# A nanobody against a DUF1364 family protein

The surface covered by the nanobody combined an N-terminal loop, a partly polar central loop, several helical faces and the C-terminal tail of the target, a DUF1364 family protein. All structures and effects on binding described here were computed rather than measured.

Target sequence: MFPRLKPYRSRTWLANVHEIENCVLCGKSGIQAAHSNQERGMSQKASDCLTAALCPECHGEIDNGRDMNRDERRARMNEAIVRTLDQLARRGLVRAV

Starting nanobody: QVQLQESGGGLVQPGGSLRLSCAASGRISSYHFDSWFRQAPGKEREFVATAIWFEDRTFYADSVQGRFTVSRDNAKNTVYLQMNSLKPEDTAVYYCAILNLQRGGPHYIYWGQGTQVTVSS

Predicted starting complex, target first:
């Protein structure tokens, strides 16, 4: 088992997520870089690489939505992260040097 | 300098299984992703799977969820993609990639040369 490392923090990663123009779940413009804090304590955010480009409505539904149970909300967030990673790769916002 | 070498591709019938391997040489950051992408003829390269080991998280494209599994052997510095229940739609060149994360500036991605997977009846 790997020793637990400090969360990865990068303003550049978050800026790249913000360049995704539309929510990866619903397509609305105006997104936030929403962290996936599934395994974190109250005062600690997950690594910046575990973020999704979400509009405030979809972000709120994942955090506190009444139409989904906890497992459904976590699965929806995981899907959002996958879609965000795919967008970053397609846009060349992650590059070889 | 990181070099990646894929192996394990081949021809398989629908419903079959393959395990791809990606052996890495060179120094890899503790903050890295082990990822798999694929590219079918005439299509753009698409995401397949990624593992973010320092967060104990793995992610899969919808098209492969439940059929593909990423794992890693740290002693061999090798990542694997176990592919089960293969379909003709999985036919592609599969690339492994390592994304080394940096605190600022650009993020470095290292690509393998690819290994062909062909699923046909």
């Amino acid at each position: 088992m790997f020793p637990r490392l400090k969360p990865y923090r990068s303003r550049t990663w978050l800026a790249n997520v913000h360049e995704i123009e539309n929510c990866v779940l619903c397509g609305k413009s105006g997104i936030q870089a929403a962290h996936s804090n599934q395994e974190r304590g109250m005062s600690q955010k997950a690594s910046d690489c575990l973020t999704a480009a979400l509009c405030p409505e979809c972000h709120g539904e994942i955090d506190n939505g009444r139409d989904m149970n906890r497992d459904e909300r976590r699965a929806r967030m995981n899907e959002a992260i996958v879609r965000t990673l795919d967008q970053l790769a397609r846009r060349g916002l992650v590059r070889a040097v | 300098q990181v070099q990646l070498q894929e192996s394990g591709g081949g021809l398989v019938q629908p419903g079959g299984s393959l395990r791809l391997s990606c052996a890495a040489s060179g120094r890899i950051s503790s903050y890295h992703f082990d990822s798999w992408f694929r590219q079918a003829p005439g299509k753009e390269r698409e995401f397949v799977a990624t593992a973010i080991w320092f967060e104990d998280r793995t992610f899969y494209a919808d098209s492969v969820q439940g059929r593909f599994t990423v794992s890693r052997d740290n002693a061999k510095n090798t990542v694997y993609l176990q592919m089960n229940s293969l379909k003709p739609e999985d036919t592609a060149v599969y690339y492994c990639a390592i994304l080394n994360l940096q605190r600022g500036g650009p993020h470095y991605i290292y690509w393998g040369q690819g290994t062909q997977v062909t699923v046909s009846s």

Numbering is sequential along each chain, without an antibody numbering scheme. Substitutions were always in the nanobody, and each variant was compared with the baseline, the best design up to that point.

## The central surface and its helices

F59Y, in CDR2, was predicted to be deleterious. F59 had packed against the target's L50, N78 and I81, whereas the tyrosine variant could not be placed reliably. The added hydroxyl may have been hard to accommodate in this largely nonpolar patch.

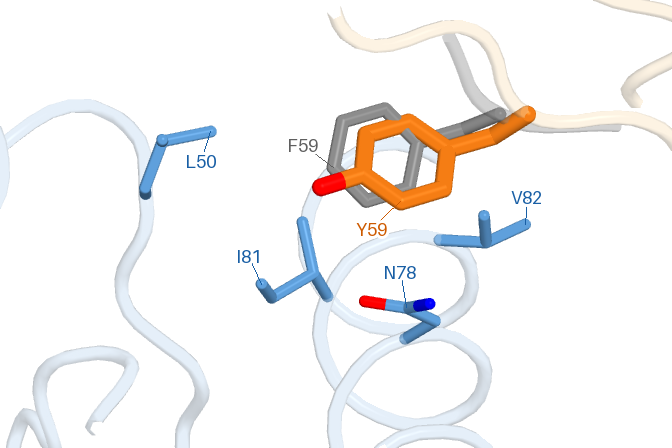
F59Y beside target L50, N78, I81 and V82, with the old side chain gray, the new one orange and target residues blue. These views use one predicted model apiece and draw its polar contacts as dashes; the description keeps to bonds found in a majority of the models.

F33M in CDR1, together with Q102P in CDR3, improved predicted binding and became the baseline. M33 kept the contacts with target C49 and L85, and P102 kept the backbone hydrogen bond to target Y8. Elsewhere, binder R45 and H107 gained contacts while R103 and P106 lost theirs. Proline may have stiffened the loop usefully, but neither substitution was tested alone.

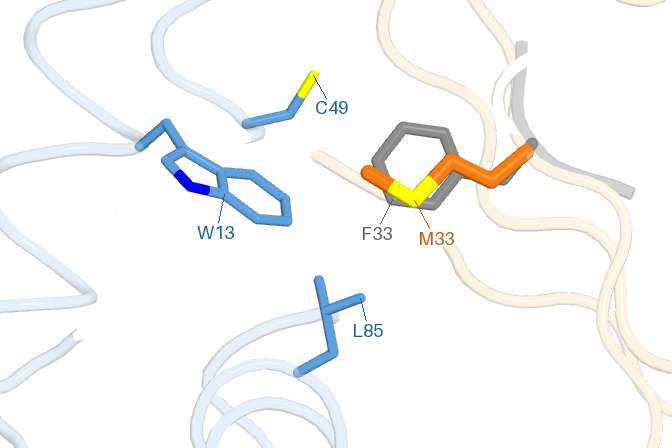
F33M with target W13, C49 and L85.

R57F in CDR2 with L99S in CDR3 greatly reduced predicted binding, leaving no dependable model of the complex. R57 had hydrogen-bonded to target S36 and N78, which a phenylalanine side chain cannot do. L99 had rested on target W13 and V94, a surface that serine would cover poorly. Either loss could have been responsible.

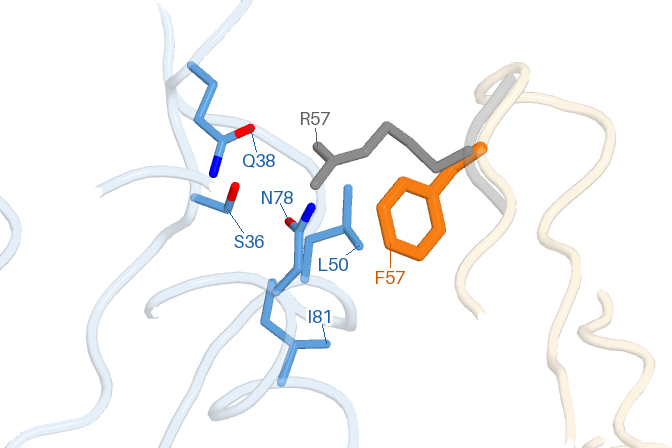
R57F overlaid on the baseline, with target S36, Q38, L50, N78 and I81.

## The N-terminal loop and the neighboring hydrophobic patch

Y31F, in CDR1, underperformed in silico. Y31 had packed on target L5 and Y8 and hydrogen-bonded to the backbone of K6; phenylalanine retained only Y8. Binder E55 also lost its salt bridge to target R40, although CDR3 gained contacts with Y8. Since only a hydroxyl was removed, that group probably helped anchor the ring.

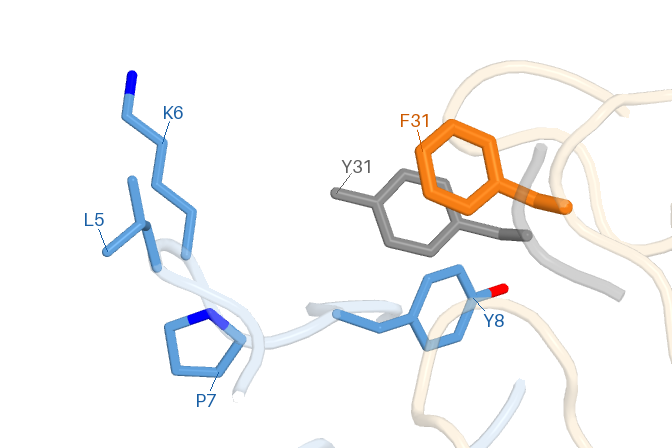
Y31F with target L5, K6, P7 and Y8.

Y31I with P102W was predicted to be strongly deleterious, and the binding mode became uncertain. Isoleucine offered neither the ring nor the hydroxyl of Y31. Tryptophan added bulk where P102 had reached target Y8 through its backbone. Their separate effects remained unknown.

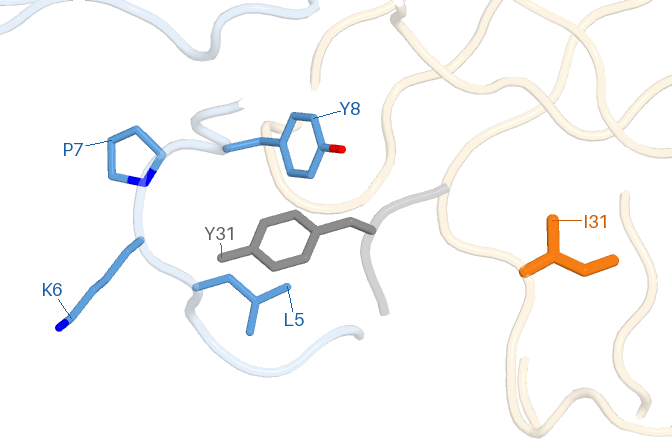
Y31I overlaid on the baseline, with target L5, K6, P7 and Y8.

L99W was predicted to be beneficial and was carried forward. Leucine had touched target W13 and V94, and tryptophan extended this to L85, L88 and A89. The broad indole ring seemed to fill the hydrophobic patch more completely, outweighing a few contacts lost elsewhere, including that of binder M33 with L85.

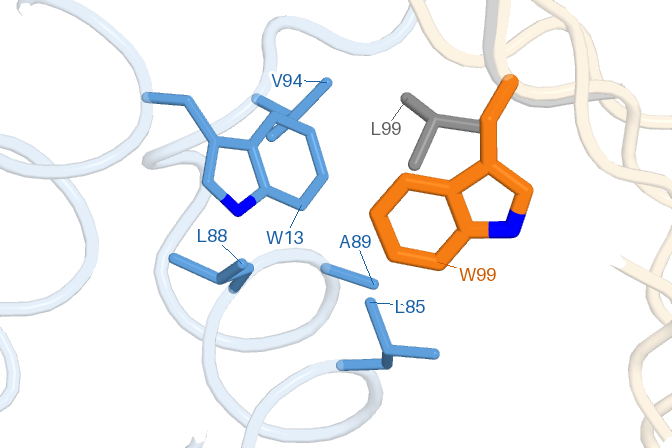
L99W with target W13, L85, L88, A89 and V94.

With Y31D and L101F, predicted binding fell sharply and no convincing complex emerged. Aspartate put a short, charged group where Y31 had lain against target L5 and Y8. In CDR3, L101 had fitted against target Y8, W13 and C49, where a rigid ring may have caused crowding.

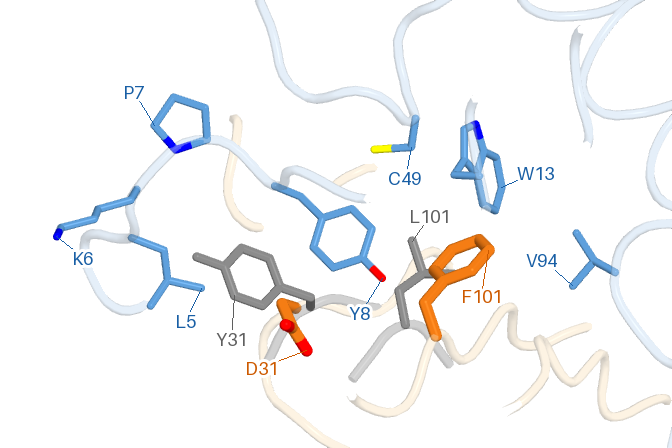
L101F and Y31D overlaid on the baseline, with target L5, K6, P7, Y8, W13, C49 and V94.

## Around the central loop and the C-terminal tail

The CDR2 pair F54P and F59W underperformed badly in silico, with no reliable placement. Proline removed a ring that had covered target Y8 and C49, and it could have distorted the loop. Tryptophan enlarged a residue already in contact with target L50, N78, I81 and V82. Together with F59Y, this hinted at little spare room around position 59.

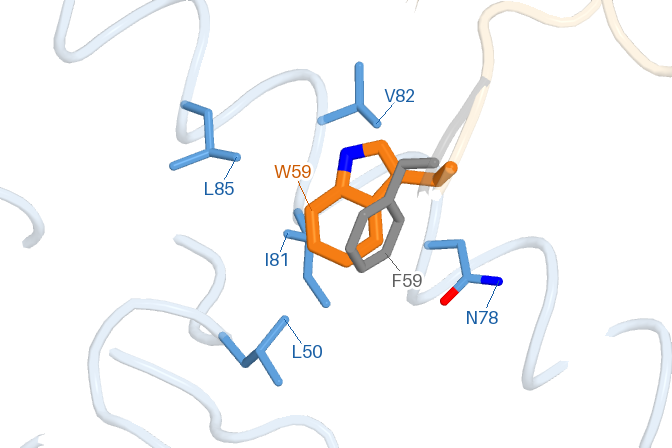
F59W overlaid on the baseline, with target L50, N78, I81, V82 and L85.

M33K alone greatly reduced predicted binding, and the nanobody's position became uncertain. M33 had packed against target W13 and C49. Lysine is similarly long and flexible, so the likely problem was burying its charge against a nonpolar surface.

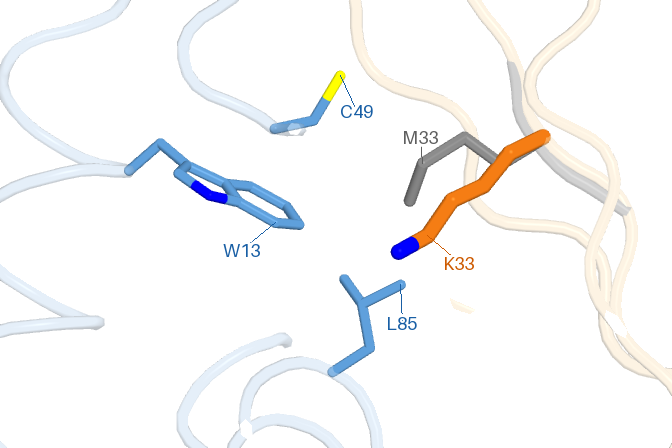
M33K overlaid on the baseline, with target W13, C49 and L85.

M33F with the CDR3 substitution Y108K was predicted to be highly deleterious and gave no trustworthy complex. The first restored the original ring beside target W13 and C49. The second replaced a tyrosine lying on target R95 and V97 with a positive charge, which R95 may have repelled.

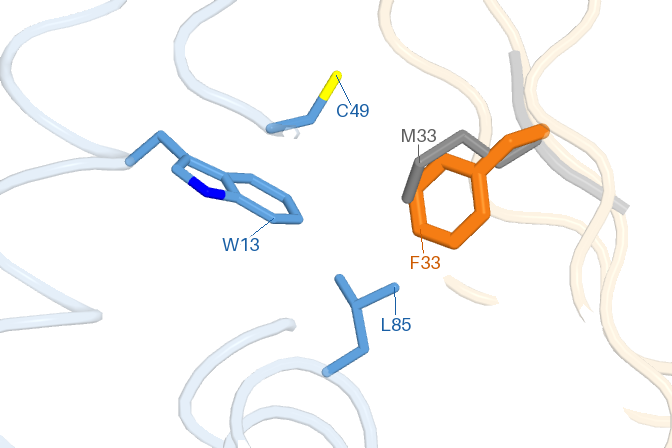
M33F overlaid on the baseline, with target W13, C49 and L85.

R57T with I109W also lowered predicted binding steeply, leaving the binding mode unresolved. Threonine was probably too short to reproduce the hydrogen bonds to target S36 and N78. In CDR3, I109 had packed on target A89 and V94 while its backbone paired with R95 and V97, an arrangement that tryptophan's bulk could have disturbed.

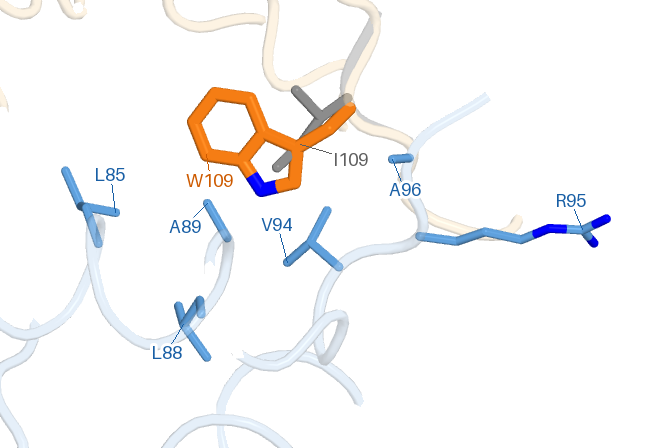
I109W overlaid on the baseline, with target L85, L88, A89, V94, R95 and A96.

R57I with W99L fell far below the baseline in silico, without a credible placement. Leucine gave up the broad reach of W99, and isoleucine could not hydrogen-bond to target S36 or N78. Earlier designs with L99 had formed well-defined complexes, so losing the arginine probably contributed.

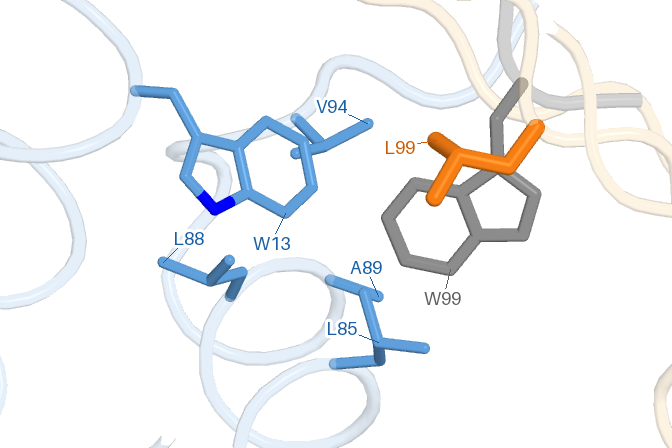
W99L with target W13, L85, L88, A89 and V94.

M33F with Y108N outperformed the baseline in silico and replaced it. F33 kept target W13 and C49 and added L85. N108 still touched target V97 but no longer R95, and binder F54 lost its contact with target Y8. This variant differed from M33F with Y108K only at position 108, so the lysine explained that pair's poor prediction. How the present gain divided between F33 and N108 was unclear.

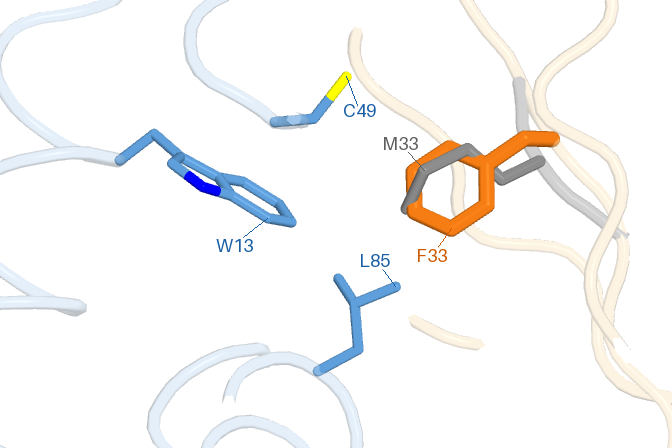
M33F with target W13, C49 and L85.

R103S with I109V, both in CDR3, reduced predicted binding. Arginine and serine alike only grazed target Y8. Valine preserved the backbone pairing with target R95 and V97 but traded contact with A89 for A96, while binder F33 lost target W13. Looser hydrophobic packing was a plausible cause, though an effect of R103S could not be excluded.

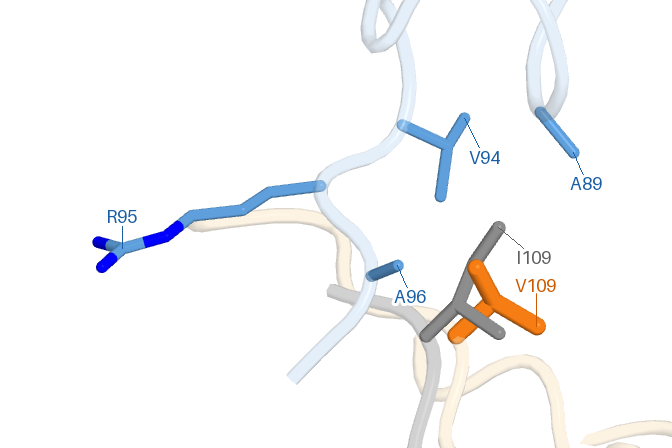
I109V with target A89, V94, R95 and A96.

F33L with N108F was predicted to be markedly deleterious. Leucine lost target W13 and scarcely reached C49 and L85, while F108 touched V97 just as asparagine had. Binder E55 lost its salt bridge to target R40, and binder L101 lost target C49. Branched leucine may have lacked the reach of phenylalanine or methionine, but it was not tested alone.

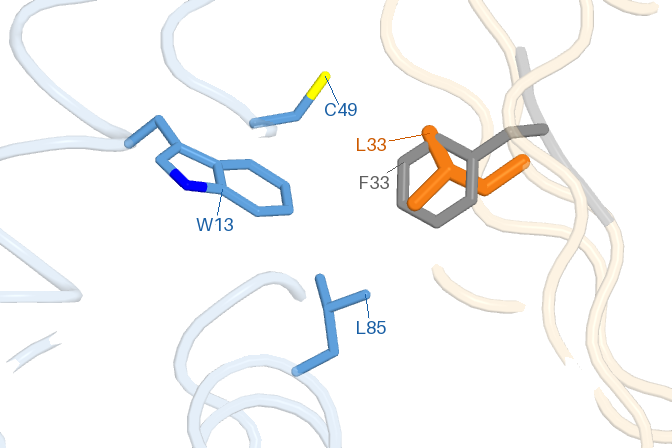
F33L with target W13, C49 and L85.

Y31M with the CDR2 substitution W53I left predicted binding much reduced and the complex poorly defined. Methionine could not reproduce the tyrosine's hydrogen bond to the backbone of target K6. W53 had made no consistent target contact in the baseline, so the contacts did not explain any part its replacement played.

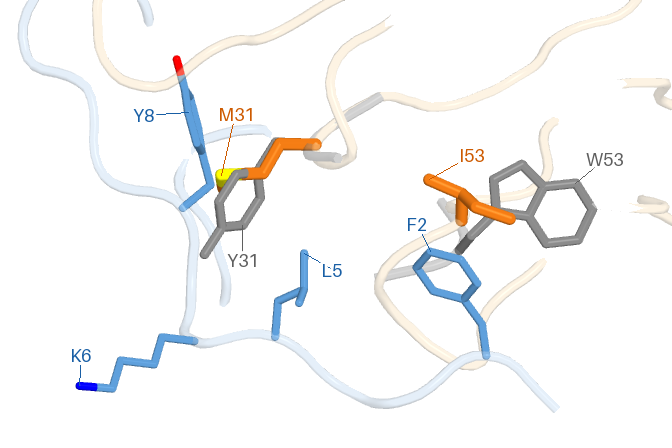
Y31M and W53I overlaid on the baseline, with target F2, L5, K6 and Y8.

## The whole interface

The best design overall carried L99W, Q102P and Y108N, with position 33 back at phenylalanine. It far outperformed the starting nanobody in silico, and its interface was predicted with confidence.

Final nanobody: QVQLQESGGGLVQPGGSLRLSCAASGRISSYHFDSWFRQAPGKEREFVATAIWFEDRTFYADSVQGRFTVSRDNAKNTVYLQMNSLKPEDTAVYYCAIWNLPRGGPHNIYWGQGTQVTVSS

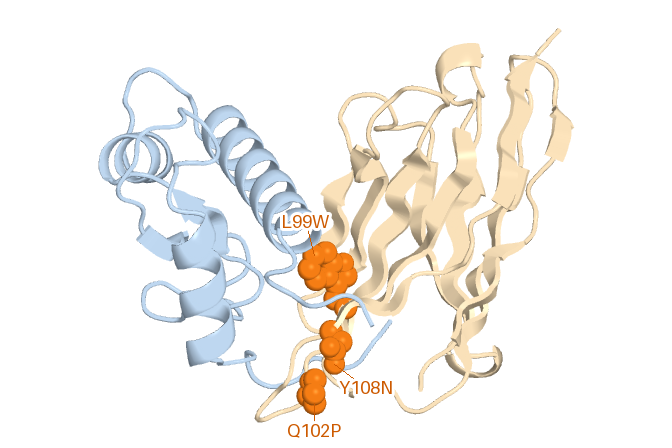
The final complex, with the target pale blue, the nanobody pale orange and side chains that differ from the start as orange spheres.

The predictions favored a well-filled hydrophobic center. Tryptophan at binder position 99 covered target W13, L85, A89 and V94, and phenylalanine or methionine suited position 33 beside C49. Phenylalanine at 59 was preferred against the target's L50, I81 and V82. Binder F54, L101 and I109 completed the packing, although they were only ever changed in pairs.

Around this center, the favored designs kept specific polar links: binder Y31 to the backbone of target K6, E55 to target R40 and S47, and R57 to target S36 and N78. They also paired the backbone of I109 with the target's tail, with proline at 102 and a small, neutral asparagine at 108.

The predictions argued most clearly against lysine at 33 or 108, removing the hydroxyl at 31 and adding one at 59. Paired substitutions also cautioned, less directly, against replacing R57, shrinking position 33 to leucine or adding bulk at 101 and 109.